Student: The target is the large ribosomal RNA subunit accumulation protein YceD from Gammaproteobacteria: MNQTLPVHLNFAQKAKIGFEIQGKLPIKQLKRLSESLLSNDGDLTVELKFDRIGPVPFIVGHITAQLELKCQRCMQSMAHPVDLHFKLGMVQKEEQIEKLPEDMEPYLIETDNNHLPDMLEEELLLALPLVAMHEFDCSDYLQKQVLEQQDEVEKPEEKENPFSVLKDLL

The starting minibinder is: MYKEVGSMLNRYFNAKFPYLAQLLRQQGASEKAVEETRQRLKAESARYLEESADDIKRAKSASEIRAVLRKGADRIRRAMLRALQ

Structure prediction before any mutation:
């Protein structure tokens, strides 16, 4: 069932009923994530299952997206595909944490209203690379690499340029 | 909640450190230097957790705990970027 995801949900109640939803979330709604993006156009495609095993409520999630990151070296676009799976154990109290299966990460929930986009955004931020940067030497790549792409037995071992961009980020 | 904040910070560290390690190796760092950096940064994460103990005890909501986590994640991130110099 593809629909717009709700912004607020009672996560614990949805786990009691085994709630499942598939939908899209506009990337524009994710302010923290958008700070890492060259464009915030587009949507996340999200599948969520709220469920429980015995007394343990949890969320299984799958996010796909195509993010447009701003390379911190050349300041040009880089495509970053996302295919992210996660399993979160819902906790409100410390004793619930001790009961979590080993394959669940703890996620702290409020009693009633939980902000769904915030949860998704945190999982996405966790999955992003430490520094958004092309995997190749891109300091003036747009001109050089397009022109020389077909030659290129040459010395592909000229990858020192990524290091200079790292200095700029410090 | 102290232990759980520590677990969540460790999750953040483990998600990001492989990227740092790769970048350090590209700069020519030895595996010994990468491991020493890992241990130093883990110690910094542990110090943040200790410094945050009172804030964690005072927290009244998941939102307040997440604010502590965001500050810790940001501190770890900045320390990692500093290690790249």
């Amino acid at each position: 069932m593809n629909q717009t995801l709700p912004v607020h949900l009672n996560f614990a109640q949805k786990a009691k009923i085994g709630f499942e939803i598939q939908g899209k979330l506009p990337i524009k709604q994710l302010k923290r994530l958008s700070e890492s993006l060259l464009s915030n156009d587009g949507d996340l495609t999200v599948e969520l299952k709220f469920d429980r095993i015995g007394p343990v409520p949890f969320i299984v999630g799958h996010i796909t997206a195509q993010l447009e990151l701003k390379c911190q070296r050349c300041m040009q676009s880089m495509a970053h595909p996302v295919d992210l799976h996660f399993k979160l154990g819902m906790v409100q109290k410390e004793e619930q944490i001790e009961k979590l299966p080993e394959d669940m990460e703890p996620y702290l929930i409020e009693t009633d209203n939980n902000h769904l986009p915030d949860m998704l955004e945190e999982e996405l931020l966790l999955a992003l690379p430490l520094v958004a940067m092309h995997e190749f030497d891109c300091s003036d790549y747009l001109q050089k690499q397009v022109l020389e792409q077909q030659d290129e037995v040459e010395k592909p071992e000229e990858k020192e340029n990524p290091f200079s961009v790292l200095k700029d980020l410090l | 909640m102290y232990k759980e904040v520590g677990s969540m910070l460790n999750r953040y560290f483990n998600a990001k450190f492989p990227y740092l390690a790769q970048l350090l190796r590209q700069q020519g760092a030895s595996e010994k230097a990468v491991e020493e950096t890992r241990q130093r940064l883990k110690a910094e994460s542990a110090r943040y957790l200790e410094e945050s103990a009172d804030d964690i005890k005072r927290a009244k909501s998941a939102s307040e705990i997440r604010a502590v986590l965001r500050k810790g994640a940001d501190r770890i991130r900045r320390a990692m970027l500093r290690a790249l110099q």

Tutor: All structures and binding effects here are a model's predictions, presumably reasonable but not measured.

Student: How does S7I alter the way the binder recognises the target?

Tutor: Predicted recognition improves greatly. Ser7, in the binder's first helix, has no steady contact, whereas isoleucine rests against the target's Pro106, probably burying its nonpolar ring. This becomes the baseline.

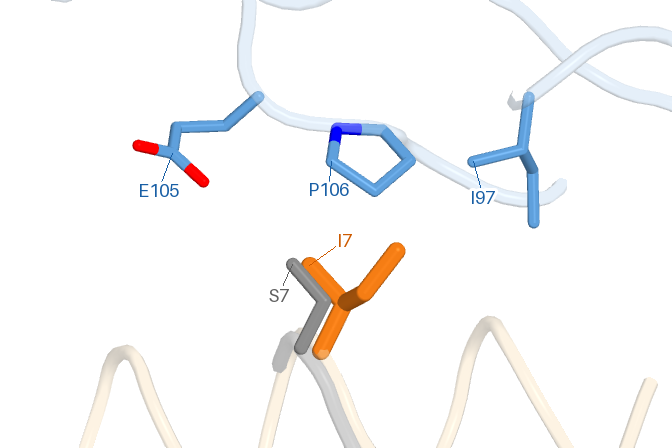
S7I beside target Ile97, Glu105 and Pro106, with the old side chain gray, the new one orange and target residues blue. Throughout, dashed lines are the polar contacts of just the one model drawn; some don't hold up in repeat predictions, and the text doesn't count them.

Student: Is R66W a help, a hindrance, or neither?

Tutor: A major predicted hindrance, so the baseline stays. Arg66, in the binder's third helix, hydrogen-bonds to the backbone of target Leu108. The variant cannot be placed reliably, so contacts offer no explanation.

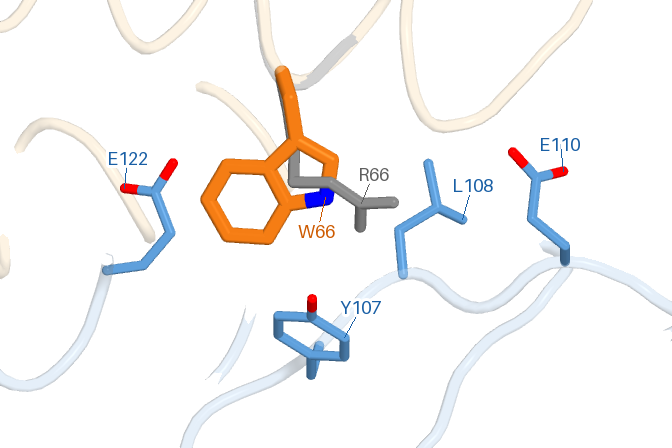
R66W overlaid on the earlier pose, near target Tyr107, Leu108 and Glu122.

Student: Does A15F enhance affinity over the baseline?

Tutor: No, predicted affinity is sharply diminished. Both side chains reach from the first helix to target Leu126. The ring gains no new partner and may be too bulky, so alanine stays.

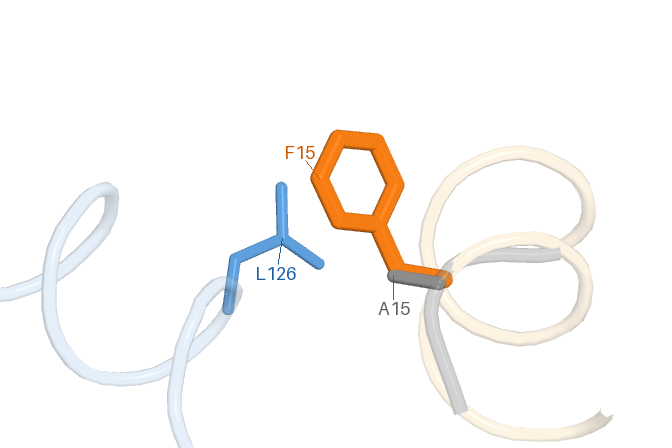
A15F beside target Leu126.

Student: Is M1Q going to bind worse?

Tutor: Yes, far worse in the prediction. The binder's N-terminal Met1 lies against target Lys93, Glu94 and Leu108, with a backbone hydrogen bond to Glu94. Glutamine only grazes Glu94, while binder Ile7 loses target Pro106 and binder Ser63 loses its backbone hydrogen bond to target Glu110. Methionine stays, apparently serving as a nonpolar anchor.

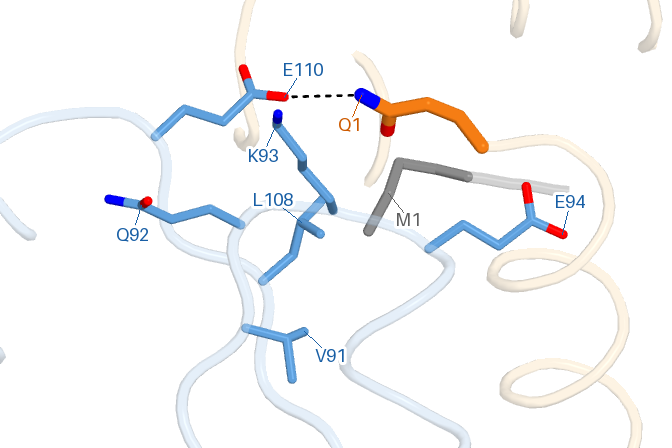
M1Q near target Lys93, Glu94 and Leu108.

Student: What is the expected outcome of A62N?

Tutor: Probably much diminished binding, so it is dropped. Ala62, in the binder's third helix, nestles against target Leu108 and Glu110. A polar amide may fit poorly there, but without a trustworthy pose that is a guess.

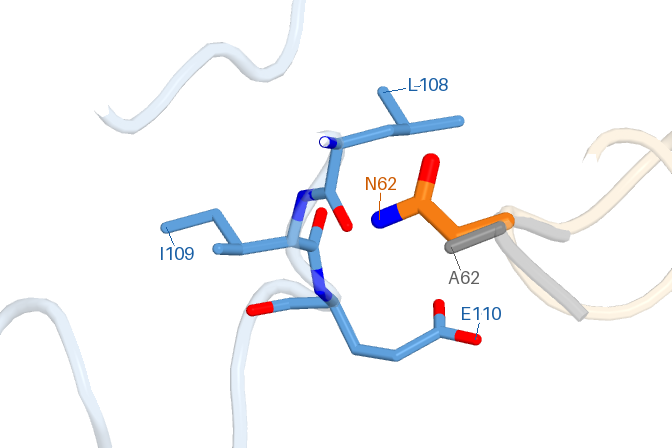
A62N overlaid on the earlier pose, near target Leu108, Ile109 and Glu110.

Student: Would E4L leave binding unaffected?

Tutor: No, modelled binding rises. Glu4, in the binder's first helix, touches target Ile97, Pro106 and Leu108. Leucine keeps these and adds Val91, and this greasy patch presumably prefers a hydrocarbon to a charge. Although binder Ser63 loses its bond to target Glu110, E4L joins the baseline.

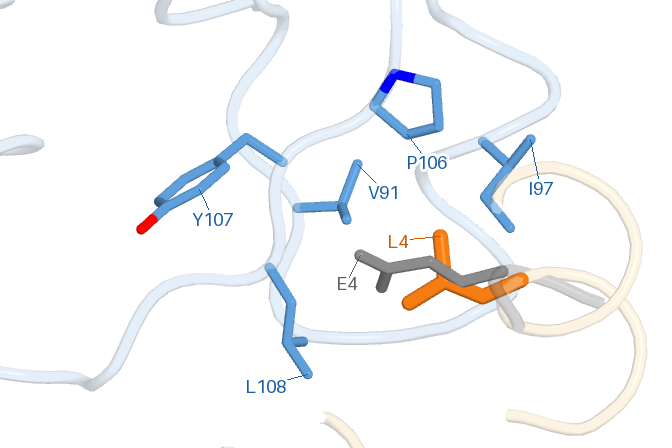
E4L among target Val91, Ile97, Pro106 and Leu108.

Student: How does L4M+R11L alter recognition?

Tutor: Predicted recognition worsens greatly, and neither mutation is kept. The binder shifts, its Met4 trading target Val91 and Pro106 for Lys93 and Glu94. Arg11, in the same binder helix, touches target Leu126 and forms salt bridges with Glu105 and Glu123; leucine there meets only Pro106. Losing the bridges may matter, but this round cannot separate the mutations.

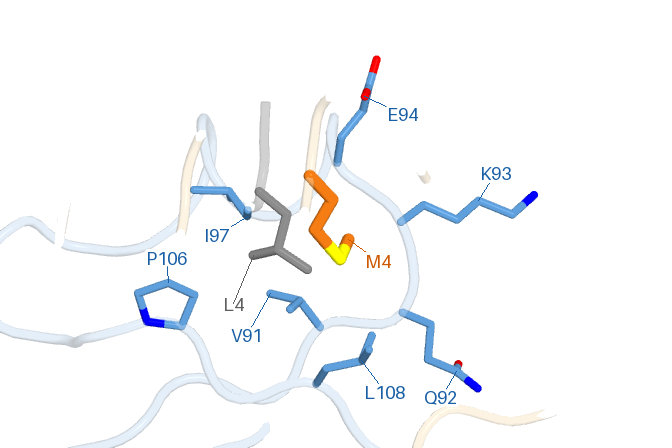
L4M near target Val91, Lys93, Glu94, Ile97 and Pro106.

Student: What is your verdict on R66W+L69Y?

Tutor: A help to predicted binding, and both enter the baseline. Binder Trp66 keeps the hydrogen bond to target Leu108's backbone and lays its broad ring against Tyr107, Leu108 and Glu122. A turn along the binder's helix, Leu69 has no steady contact, while tyrosine brushes target Glu122 and Leu126. Binder Ser63 regains its bond too. Since R66W alone fares badly, tryptophan seems to depend on its surroundings, which now include both L69Y and E4L.

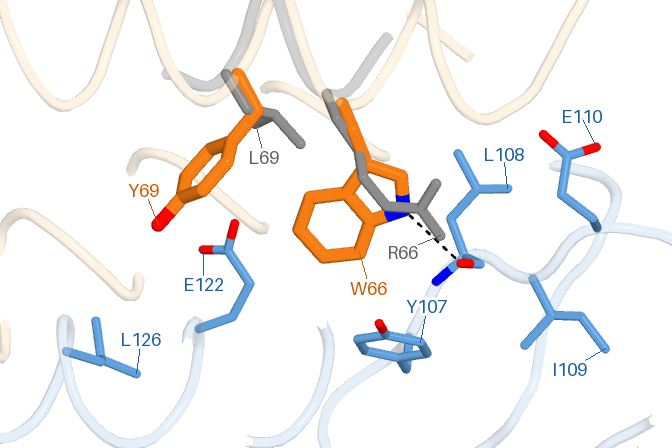
R66W+L69Y near target Tyr107, Leu108, Glu122 and Leu126.

Student: Does Y69K show enhanced affinity?

Tutor: No, computed affinity is comparable. Lysine replaces tyrosine's glancing contacts with a salt bridge to target Glu122. The cost of taking those charges away from water may cancel the gain. The baseline keeps tyrosine.

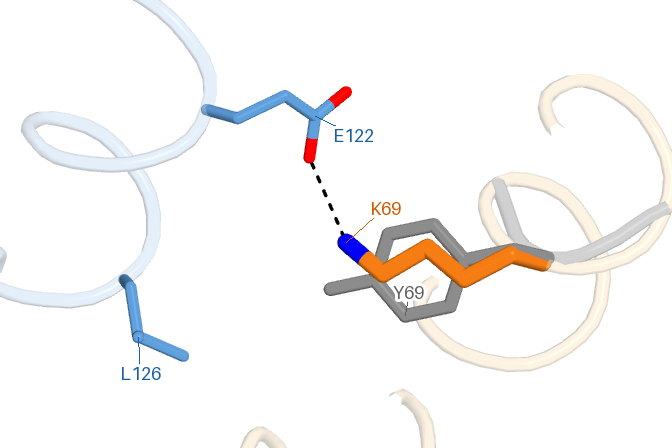
Y69K beside target Glu122 and Leu126.

Student: Will K3S+A62I bind worse?

Tutor: No, about equally by prediction, so neither is adopted. Lys3, in the binder's first helix, forms a salt bridge with target Glu98, which serine exchanges for another hydrogen bond to Glu94. Binder Ile62 adds target Ile109 to alanine's contacts, while binder Ser63 loses its bond. Isoleucine's fit suggests that size alone does not explain the A62N result.

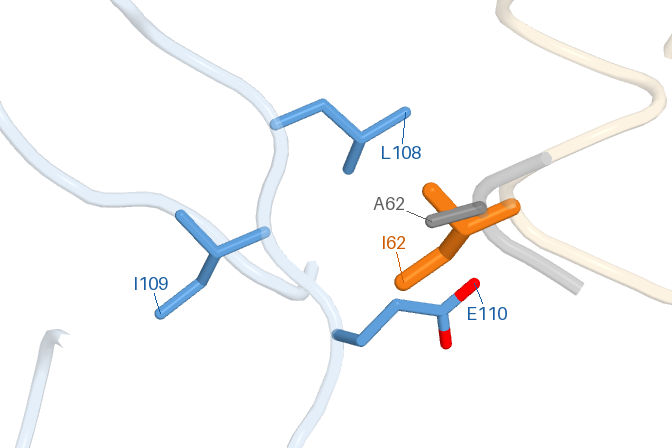
A62I beside target Leu108, Ile109 and Glu110.

Student: What should I expect from S61N+R70H?

Tutor: Binding is expected to be about unchanged, and the baseline stands. Binder loop position 61 only skims target Glu110 either way. Arg70, in the binder's third helix, forms a salt bridge with target Glu122 but sits against the similarly charged Arg32. Histidine hydrogen-bonds to both, perhaps giving up attraction and repulsion together.

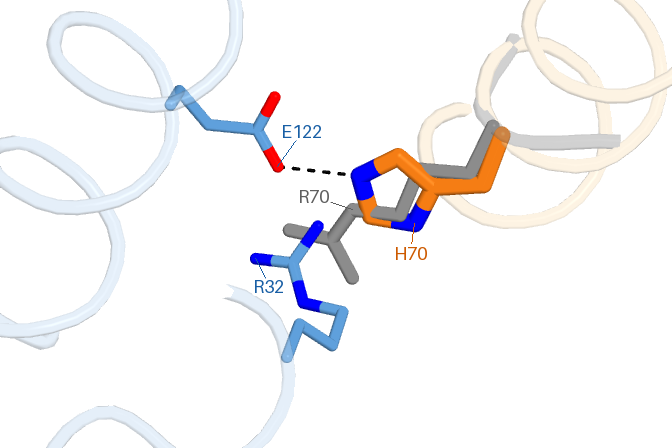
R70H near target Arg32 and Glu122.

Student: Is it true that Y19W would leave binding unaffected?

Tutor: Yes, essentially unaffected in the model. Either ring extends from the first helix onto target Pro129 and Leu130, so the larger one apparently adds little. Tyrosine stays.

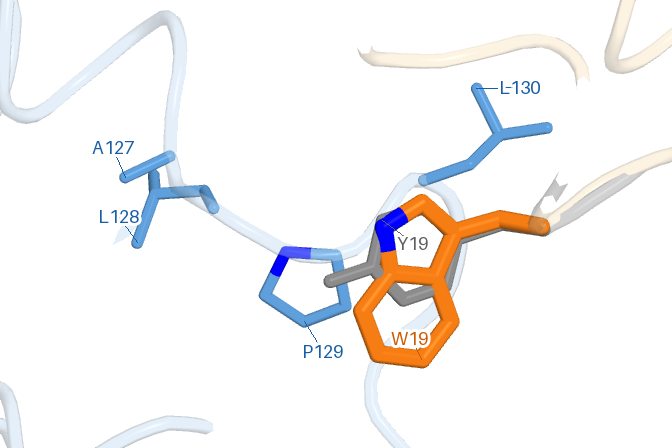
Y19W beside target Pro129 and Leu130.

Student: What does K3N do to recognition?

Tutor: Predicted recognition is about the same, so lysine remains. Like serine, asparagine swaps the salt bridge with target Glu98 for a hydrogen bond to Glu94. Binder Leu4 also gains a backbone bond to Glu94, and binder Leu23 and Gln27 reach target Phe163, without evident benefit.

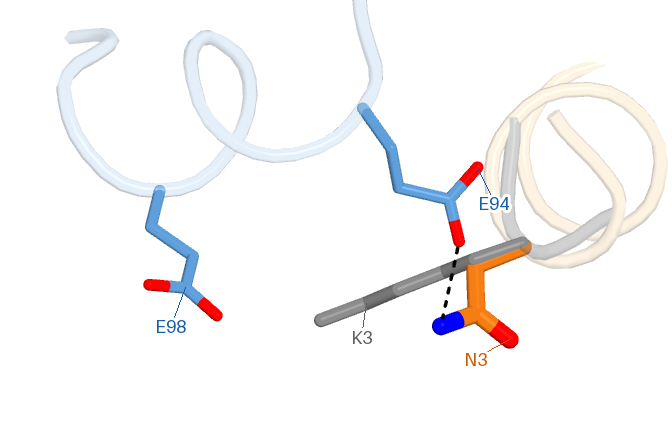
K3N near target Glu94 and Glu98.

Student: Does L4F+Y19F help, hinder, or neither?

Tutor: Neither, really, for predicted binding, and the baseline holds. Binder Phe4 stays on the nonpolar patch, exchanging target Val91 for Tyr107. Binder Phe19 still covers target Pro129 and Leu130, suggesting that tyrosine's hydroxyl is dispensable. Elsewhere, binder Ile7 and Ala15 lose touch with target Ile97 and Leu126, respectively.

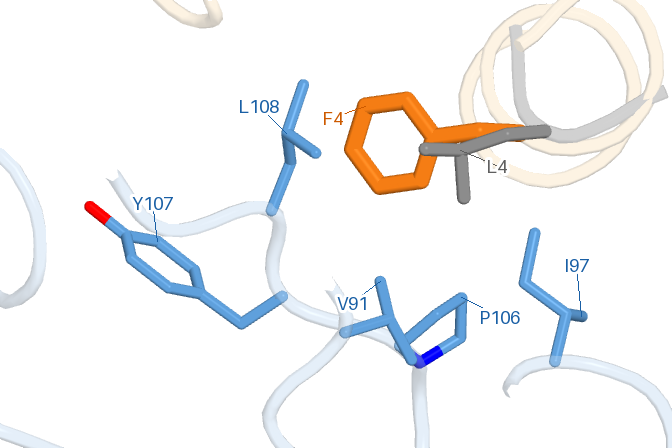
L4F among target Val91, Ile97, Pro106, Tyr107 and Leu108.

Student: Does L4K+R70K raise affinity above the baseline's?

Tutor: No, predicted affinity falls steeply, and both are set aside. The binder moves: its Lys4 leaves the nonpolar patch to pair with target Glu122, while its Lys70 lacks arginine's bridge to that residue and merely grazes target Ser36. Binder Met1 and Tyr2 lose their backbone bonds to target Glu94. A charge at position 4 is a plausible cause, though R70K may contribute.

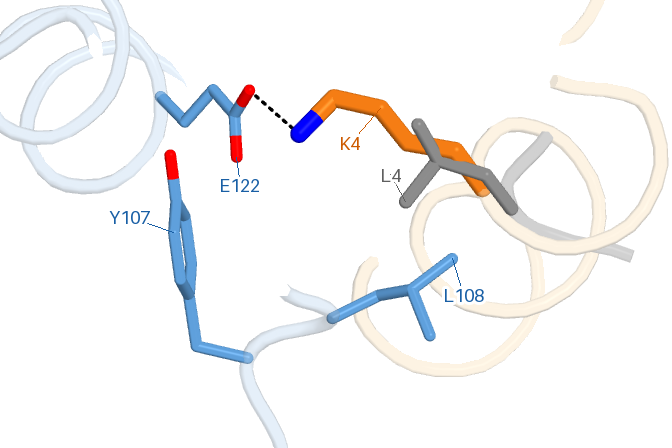
L4K with the old binder overlaid on the new pose, near target Tyr107, Leu108 and Glu122.

Student: Is L23I going to weaken binding?

Tutor: No, modelled binding is about equal, so leucine stays. Both isomers reach from the first helix to target Val131 and Met133, although with isoleucine, binder Leu20 loses contact with target Leu130.

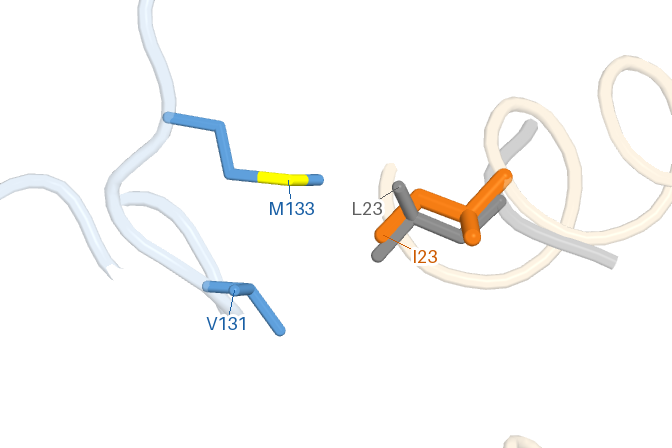
L23I beside target Val131 and Met133.

Student: Which design is best overall?

Tutor: The one carrying E4L+S7I+R66W+L69Y, with a confidently modelled interface and far better predicted binding than the start: MYKLVGIMLNRYFNAKFPYLAQLLRQQGASEKAVEETRQRLKAESARYLEESADDIKRAKSASEIWAVYRKGADRIRRAMLRALQ

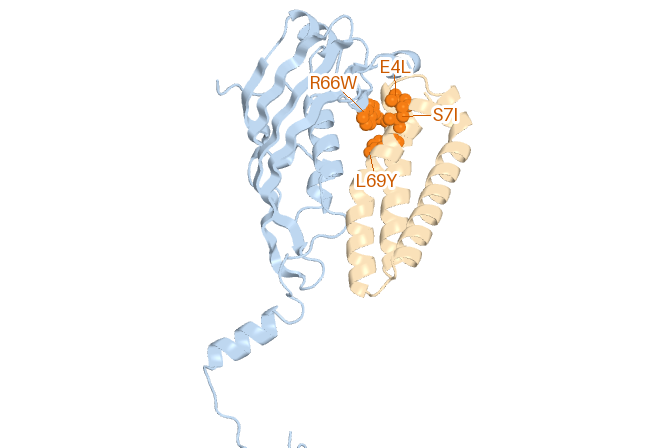
The final complex, with the target pale blue, the binder pale orange and side chains that differ from the start as orange spheres.

Student: What does this target want from a binder?

Tutor: The predictions favor nonpolar side chains over target Val91, Ile97, Pro106 and Leu108, supplied by binder Met1, Leu4 and Ile7, next to backbone hydrogen bonds with target Glu94. They also favor binder Trp66 against target Tyr107 and Leu108, at least when accompanied by Leu4 and tyrosine or lysine at 69.

The favored designs keep binder Arg11 paired with target Glu105 and Glu123, a small residue at 15 against target Leu126, an aromatic ring at 19 on target Pro129 and Leu130, and an aliphatic residue at 23. Binder Lys16 hydrogen-bonds to the target's backbone around Leu126, and binder Met80 and Leu81 cover target Leu130, though no round tests them.

Binder positions 3, 61, 69 and 70 allow some variation, with no clear gain from new polar contacts. The predictions argue against glutamine at 1, phenylalanine at 15 and asparagine at 62, and, less certainly, against a charge at 4 or removing the charge at 11.